The target is a NifU N-terminal domain-containing protein from an Anaerolineales bacterium.

Target sequence: MSEYIEIEADSSDDPAGGHIRTNLNLTEPGQVEEYRSPEAMEEGSPLAQMLAPIEGLTYLRLDGHNLLVRKEPDMPWHILVGEISAAIKEFFL

Starting minibinder sequence: SVVLSEEEERELIRLVDRFIEELYEEYKGEVSREDIEEFRRRIAGTPQGRSQLRIIFKLLGPRSLERAIRKLFEVFLRRIRRAQ

The predicted pose of the binder on its target:
Amino acid sequence: MSEYIEIEADSSDDPAGGHIRTNLNLTEPGQVEEYRSPEAMEEGSPLAQMLAPIEGLTYLRLDGHNLLVRKEPDMPWHILVGEISAAIKEFFL
Amino acid sequence: SVVLSEEEERELIRLVDRFIEELYEEYKGEVSREDIEEFRRRIAGTPQGRSQLRIIFKLLGPRSLERAIRKLFEVFLRRIRRAQ
């Protein structure tokens, strides 16, 4: 098994956001973290706190290995995915 | 979920405490003891926080744990400065 972090995002034309899958246990089984604003993320779990400063990120749901995120419509998906991926790697590496 | 032995759990707690104290010593001209205790609560005071720290410690080791705690502290400092 690879020791590297694997992060894969769905391609999405949805201006509201999309899903990001990882090989990491972001939450315990059966636990879901949901943050409906950047301010909520600032008060959330450590990973949520790391993601809160990312421009254009407006909603975050952590569920097992997966993130569901929403974004400002004018934030390009690939830019947001890159920022989130970098922050996850920074937090876990 | 990530399961630690009693020894690993004790080592995790010891390391988290050590790294936080080192950050306090490094930044004590900028942060109070109360700030450091708030930081501790924010990262290790919840089940979600402890679970995330366990993942890093068990799978990636103490050096990665130290880096994660430092990065979290940098985010925390920016938040404190905005509030002042």
């Amino acid at each position: 098994m690879s020791e590297y972090i694997e992060i894969e995002a769905d391609s999405s034309d949805d201006p509201a956001g999309g899903h990001i899958r990882t090989n990491l246990n972001l939450t315990e089984p059966g636990q879901v973290e949901e943050y409906r604003s950047p301010e909520a993320m600032e008060e959330g779990s450590p990973l949520a706190q790391m993601l809160a400063p990312i421009e254009g990120l407006t909603y975050l749901r952590l569920d097992g290995h997966n993130l569901l995120v929403r974004k400002e419509p004018d934030m390009p998906w690939h830019i947001l995915v890159g920022e989130i991926s970098a922050a996850i790697k920074e937090f876990f590496l | 979920s990530v399961v630690l032995s009693e020894e690993e759990e004790r080592e995790l707690i010891r390391l988290v405490d050590r790294f936080i104290e080192e950050l306090y010593e490094e930044y004590k001209g900028e942060v109070s003891r109360e700030d450091i205790e708030e930081f501790r609560r924010r990262i290790a005071g919840t089940p979600q926080g402890r679970s995330q720290l366990r993942i890093i410690f068990k799978l990636l080791g103490p050096r990665s744990l130290e880096r994660a705690i430092r990065k979290l502290f940098e985010v925390f400092l920016r938040r404190i400065r905005r509030a002042q």

All structures and outcomes here are computed predictions, and real binding may differ.

The first trial makes the replacements S64T+A68L in the binder's helix 4, and predicted affinity falls. T64 loses serine's hydrogen bond to the backbone of target L93. L68 still meets target F91, but binder L72 no longer does, so the larger side chain may crowd its neighbor.

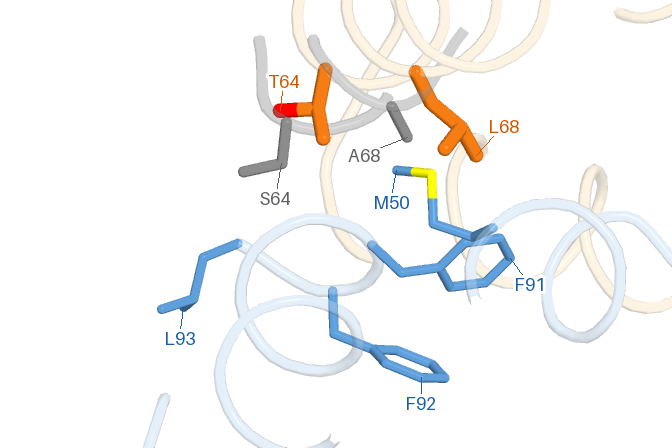
S64T+A68L near target F91, F92 and L93, with old side chains in gray, new ones in orange and target residues in blue. Dashes in these pictures mark polar contacts in a single prediction; a bond that most other predictions lack is treated as absent in the text.

S1N+Q48P, also made on the starting design, is expected to reduce affinity. The binder's first residue trades a hydrogen bond to target E28 for contact with P29. In helix 3, P48 only grazes target E33, and proline may also strain the local backbone.

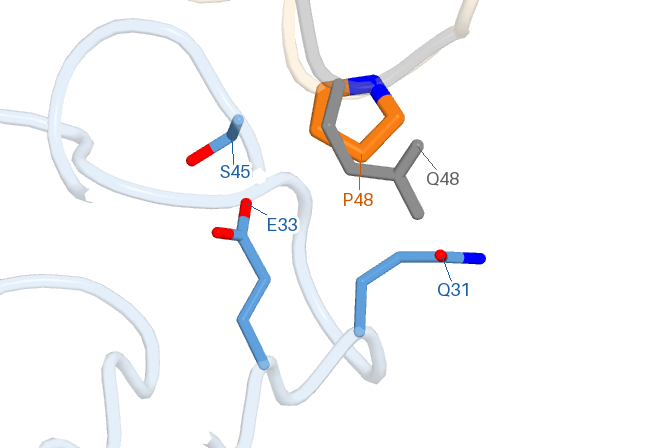
Q48P beside target Q31, E33 and S45.

With R42Y+Q48M, predicted affinity falls sharply. R42, in binder helix 2, normally forms a salt bridge with target E43 and hydrogen bonds to Q49 and the backbone of E42. Tyrosine lacks the charge that suits this acidic patch, but the variant cannot be reliably placed on the target, so neither replacement's role is clear.

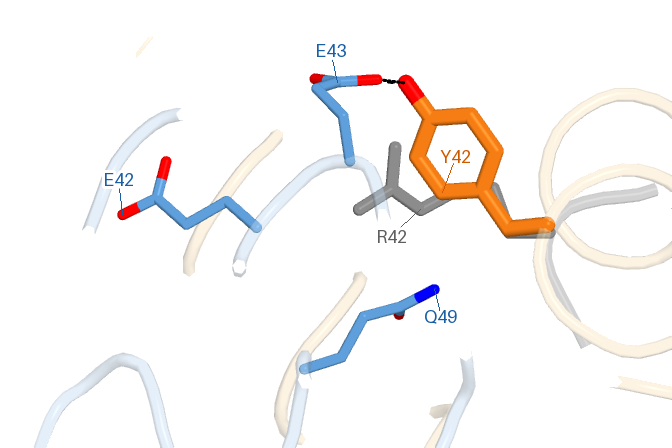
R42Y with target E42, E43 and Q49.

A68K+K71W is expected to reduce affinity greatly. In the starting binder, A68 sits against target F91, while K71 lies along target M50 and E90. Adding charge beside a phenyl ring and a bulky tryptophan one turn away could spoil that fit, though the new arrangement is too uncertain to tell.

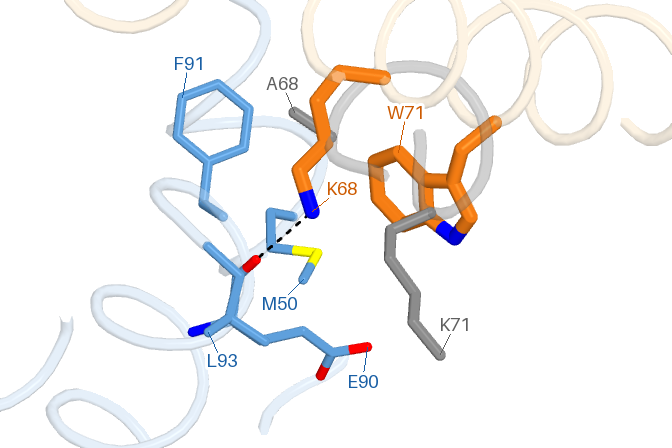
A68K+K71W near target M50, E90 and F91.

K71N+R79D, both in helix 4, brings a steep fall in predicted affinity. Binder R79 starts with salt bridges to target E42 and E43, which aspartate would probably repel. Asparagine also shortens the side chain that reaches target M50 and E90. No dependable complex emerges to check either explanation.

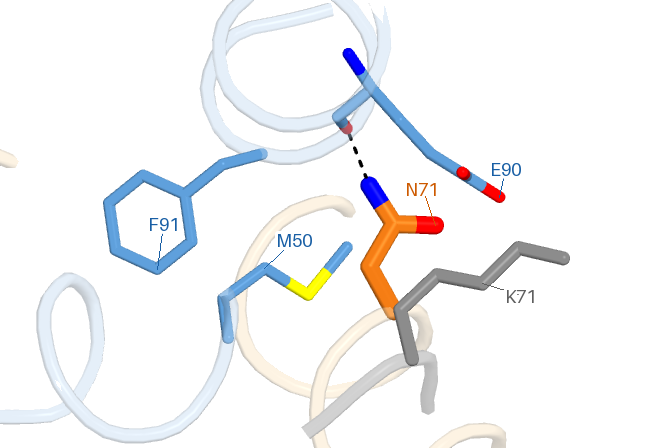
K71N beside target M50, E90 and F91.

For R42K+I43H, predicted affinity falls a long way. Lysine keeps the charge facing target E43 but lacks arginine's broad hydrogen-bonding head, and histidine replaces a hydrophobic side chain that skims target P46. Either could matter, and the binder's position on the target is left unresolved.

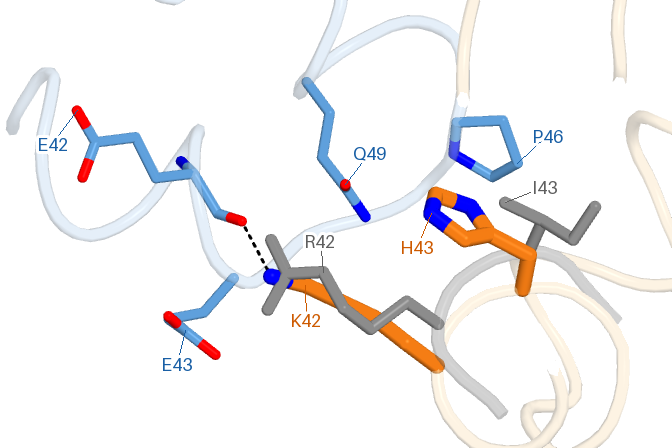
R42K+I43H with target E42, E43, P46 and Q49.

Q48E+L59T, both in helix 3, is expected to enhance affinity. E48 rests against target E33 as glutamine did, and T59 comes just within reach of target N25. Putting two glutamates together is no obvious gain, so the benefit may be indirect. Binder Q52 gains a hydrogen bond to target E33 while losing contact with F91, and binder I55 and R67 settle against target T27 and L93, respectively. This becomes the best design so far.

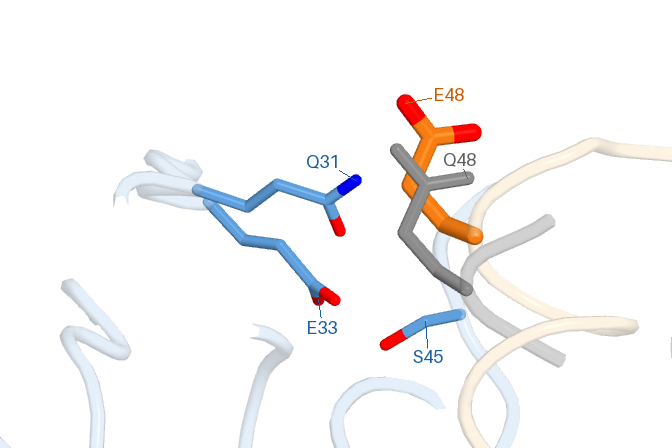
Q48E beside target Q31, E33 and S45.

When T59L+S64A is made on that design, predicted affinity falls. Restoring leucine removes the light touch on target N25, and alanine gives up serine's faint contact with target F92. Binder I55 also loses target T27. The result fits a useful role for T59, although S64A could be responsible instead.

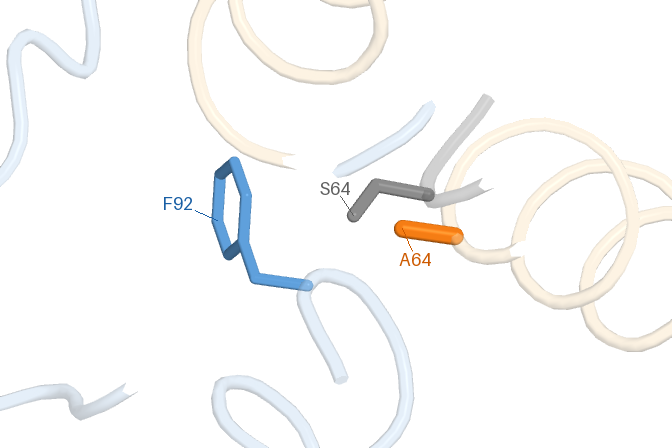
S64A next to target F92.

S51N+Q52T lowers predicted affinity. In the best design so far, these helix 3 residues make a polar network: S51 hydrogen bonds to target E28, and Q52 to target E33, S45 and the backbone of L47. All those bonds disappear. T52 touches target P46 and F91 but is probably too short to stand in for glutamine.

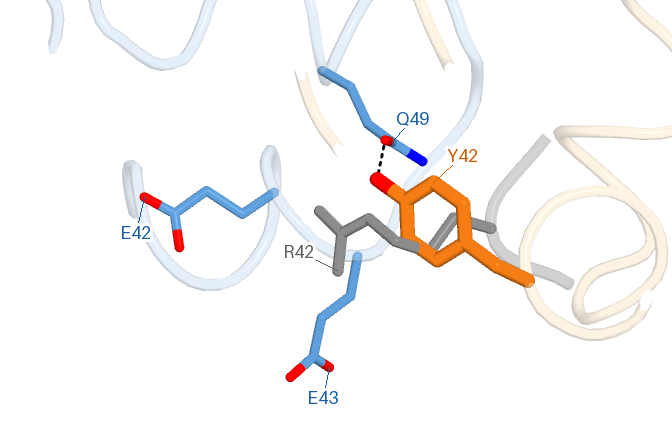
R42Y with target E42, E43 and Q49.



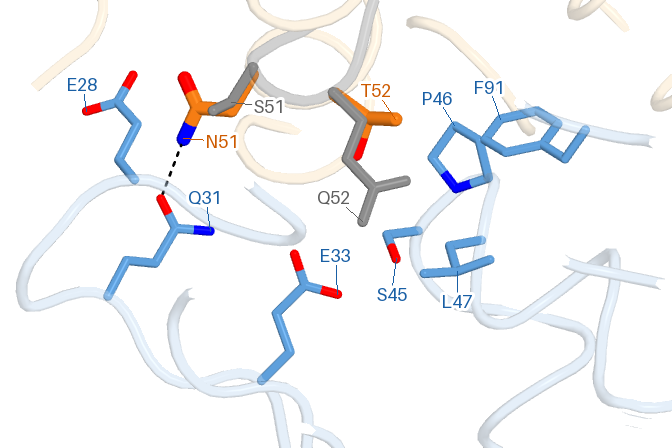
S51N+Q52T among target E28, E33, S45, P46, L47 and F91.

The pair R42Y+G49M is expected to reduce affinity severely. Tyrosine again removes the charge that pairs with target E43, while methionine adds bulk where binder G49 lies close to target P46. The complex is too uncertain to show new contacts.

I55N+L72I makes predicted affinity fall. Binder N55 gains a hydrogen bond to the backbone of target N25 but gives up isoleucine's packing against N25 and T27. In helix 4, I72 keeps target P46 and M50 and picks up Q49, yet loses F91. The lost packing may outweigh the new contacts.

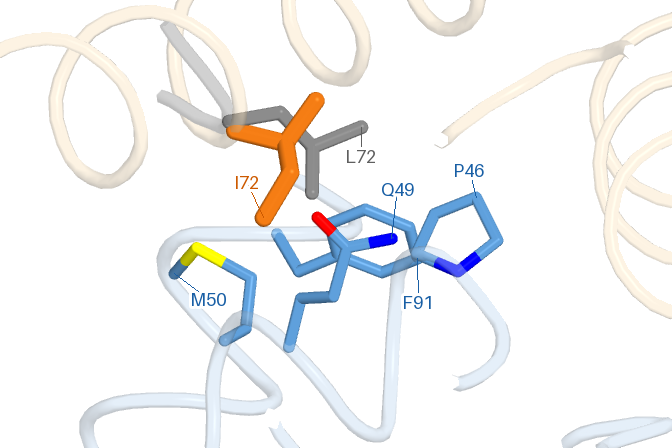
L72I with target P46, Q49, M50 and F91.

With S51R+Q52M, predicted affinity falls steeply. Despite its complementary charge, binder R51 only brushes target E28. Binder M52 lies against target P46, F91 and F92 but cannot reproduce glutamine's hydrogen bonds, and binder I55 loses target N25 and T27. Hydrophobic contact again seems a poor substitute for the polar network.

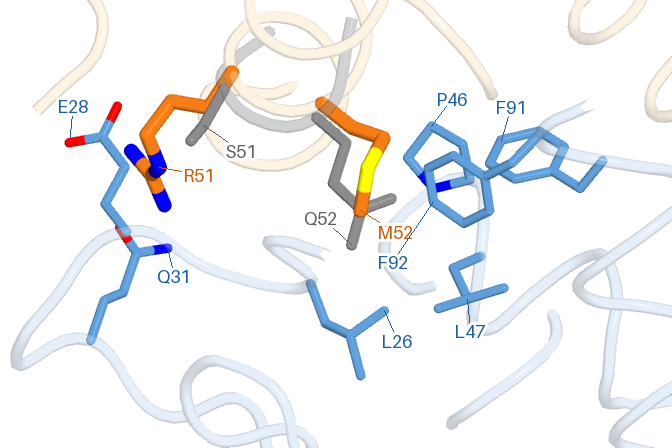
S51R+Q52M near target E28, Q31, P46, F91 and F92.

R42H+R78N is expected to reduce affinity. Binder H42 hydrogen bonds to target E43 and keeps its backbone bond to Q49, but the salt bridge and the bond to the backbone of target E42 are gone, a plausible cause. In helix 4, N78 loses arginine's marginal contact with target P53.

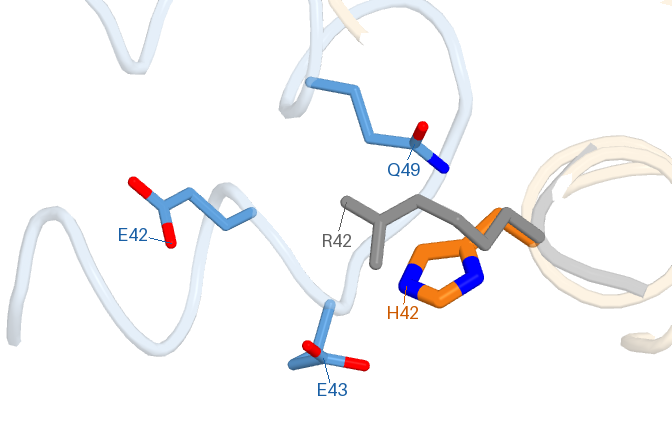
R42H beside target E42, E43 and Q49.

With I56V+L60F in helix 3, predicted affinity rises sharply. Where binder L60 met only target F92, F60 reaches target I5, L24, F92 and L93, suggesting that its broad ring fills a hydrophobic patch more fully. The smaller V56 keeps target F91 and F92, and binder Q52 and I55 gain contact with those two residues, respectively. The contacts point to F60, though neither replacement is tested alone. Both are carried into the new best design so far.

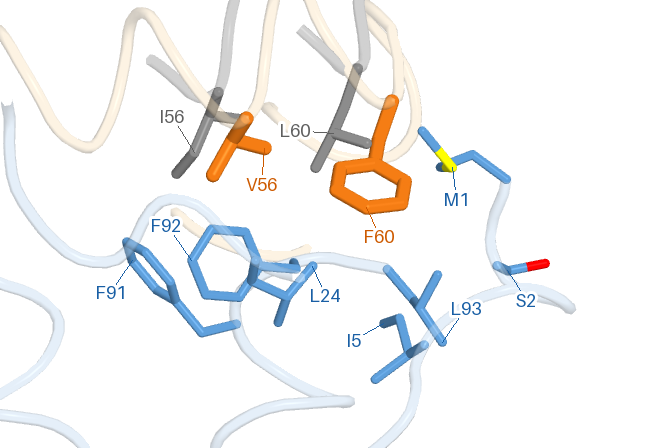
I56V+L60F among target I5, L24, F91, F92 and L93.

K71R+F73L leaves predicted affinity about the same. Binder R71 lies along target M50 and E90 just as lysine did, consistent with their similar length and charge. Binder position 73, also in helix 4, makes no lasting contact with the target in either form.

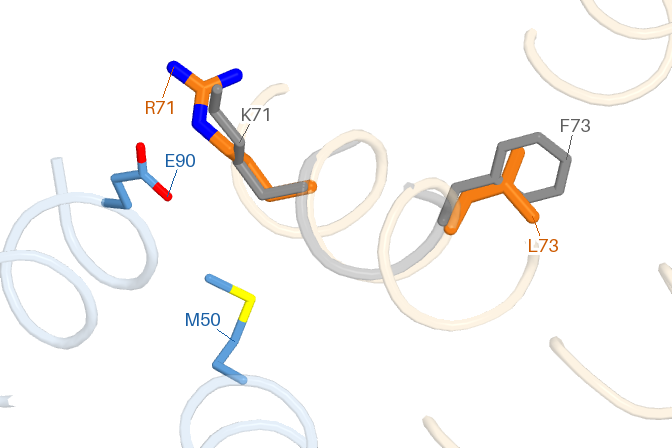
K71R+F73L with target M50 and E90.

A68F+K71H is expected to reduce affinity substantially. Binder F68 touches target P46 as well as F91, and H71 adds target F91 to M50 and E90. However, binder Q52 loses target F91 and its hydrogen bond to E33, and binder I55 loses target F92. Extra bulk on helix 4 may be unseating helix 3.

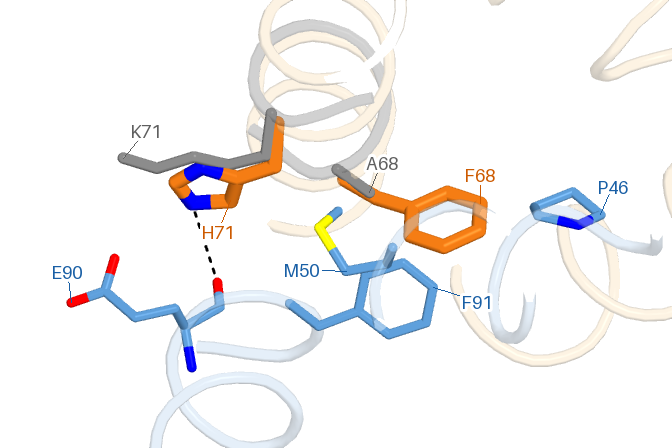
A68F+K71H near target P46, M50, E90 and F91.

After V16I+R63A, predicted affinity is essentially unchanged. These positions, in binder helices 1 and 4, do not consistently engage the target before or after replacement, which probably explains their tolerance.

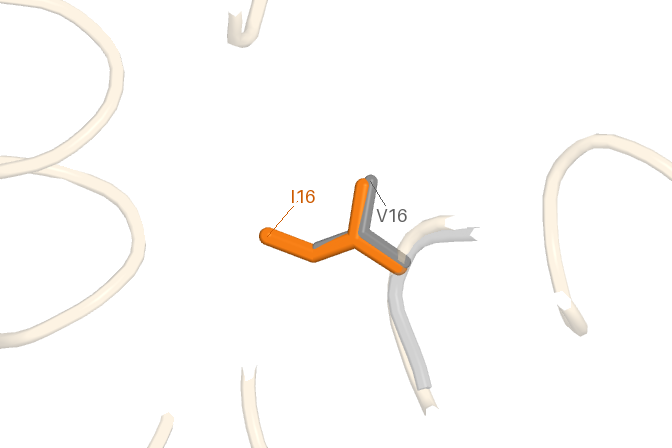
V16I, with no target residue close enough to show.

K28R+K71R is expected to have little effect on affinity. Binder position 28, in helix 1, stays out of the interface. Binder R71 adds a hydrogen bond to the backbone of target E90, while binder S64 loses its bond to target L93, perhaps an even trade.

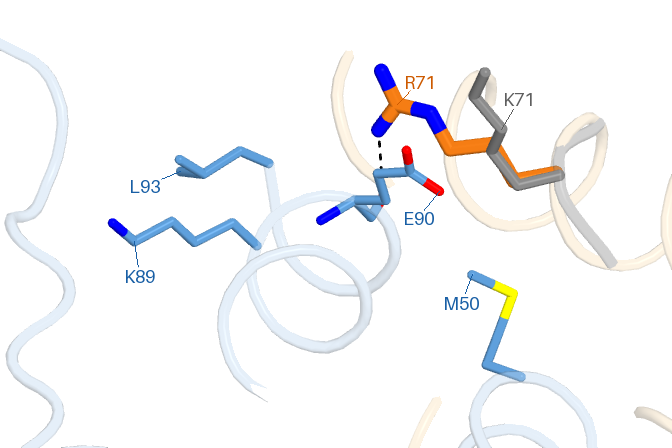
K71R beside target M50, K89, E90 and L93.

The best design overall carries Q48E+I56V+L59T+L60F. Its interface is confidently modelled, and its predicted affinity is far above that of the starting design.

Final sequence: SVVLSEEEERELIRLVDRFIEELYEEYKGEVSREDIEEFRRRIAGTPEGRSQLRIVFKTFGPRSLERAIRKLFEVFLRRIRRAQ

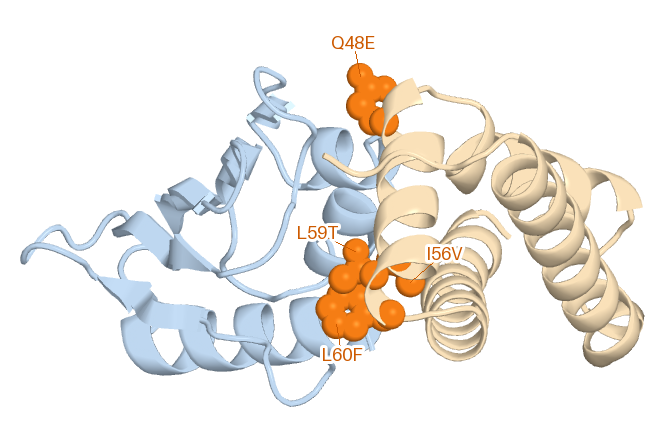
The final complex, with the target in pale blue, the binder in pale orange and side chains that differ from the start as orange spheres.

The predictions favor a binder that covers the target's hydrophobic surface around F91, F92 and L93 while satisfying the polar groups nearby. On the binder, that means an aromatic ring at 60, aliphatic side chains at 55 and 56, leucine at 72, a small alanine at 68, and lysine or arginine at 71. Binder S51 and Q52 supply the hydrogen bonds to target E28, E33, S45 and L47, and binder E48 and T59 are favored as a pair. Arginines at binder 42, 79 and 82 complement target E42 and E43.

Since the replacements come in pairs, warnings about single positions remain inferences. With that caution, the predictions argue against replacing binder R42, putting an acid at 79, enlarging 68, or trading away the hydrogen bonds at 51 and 52 for hydrophobic contact.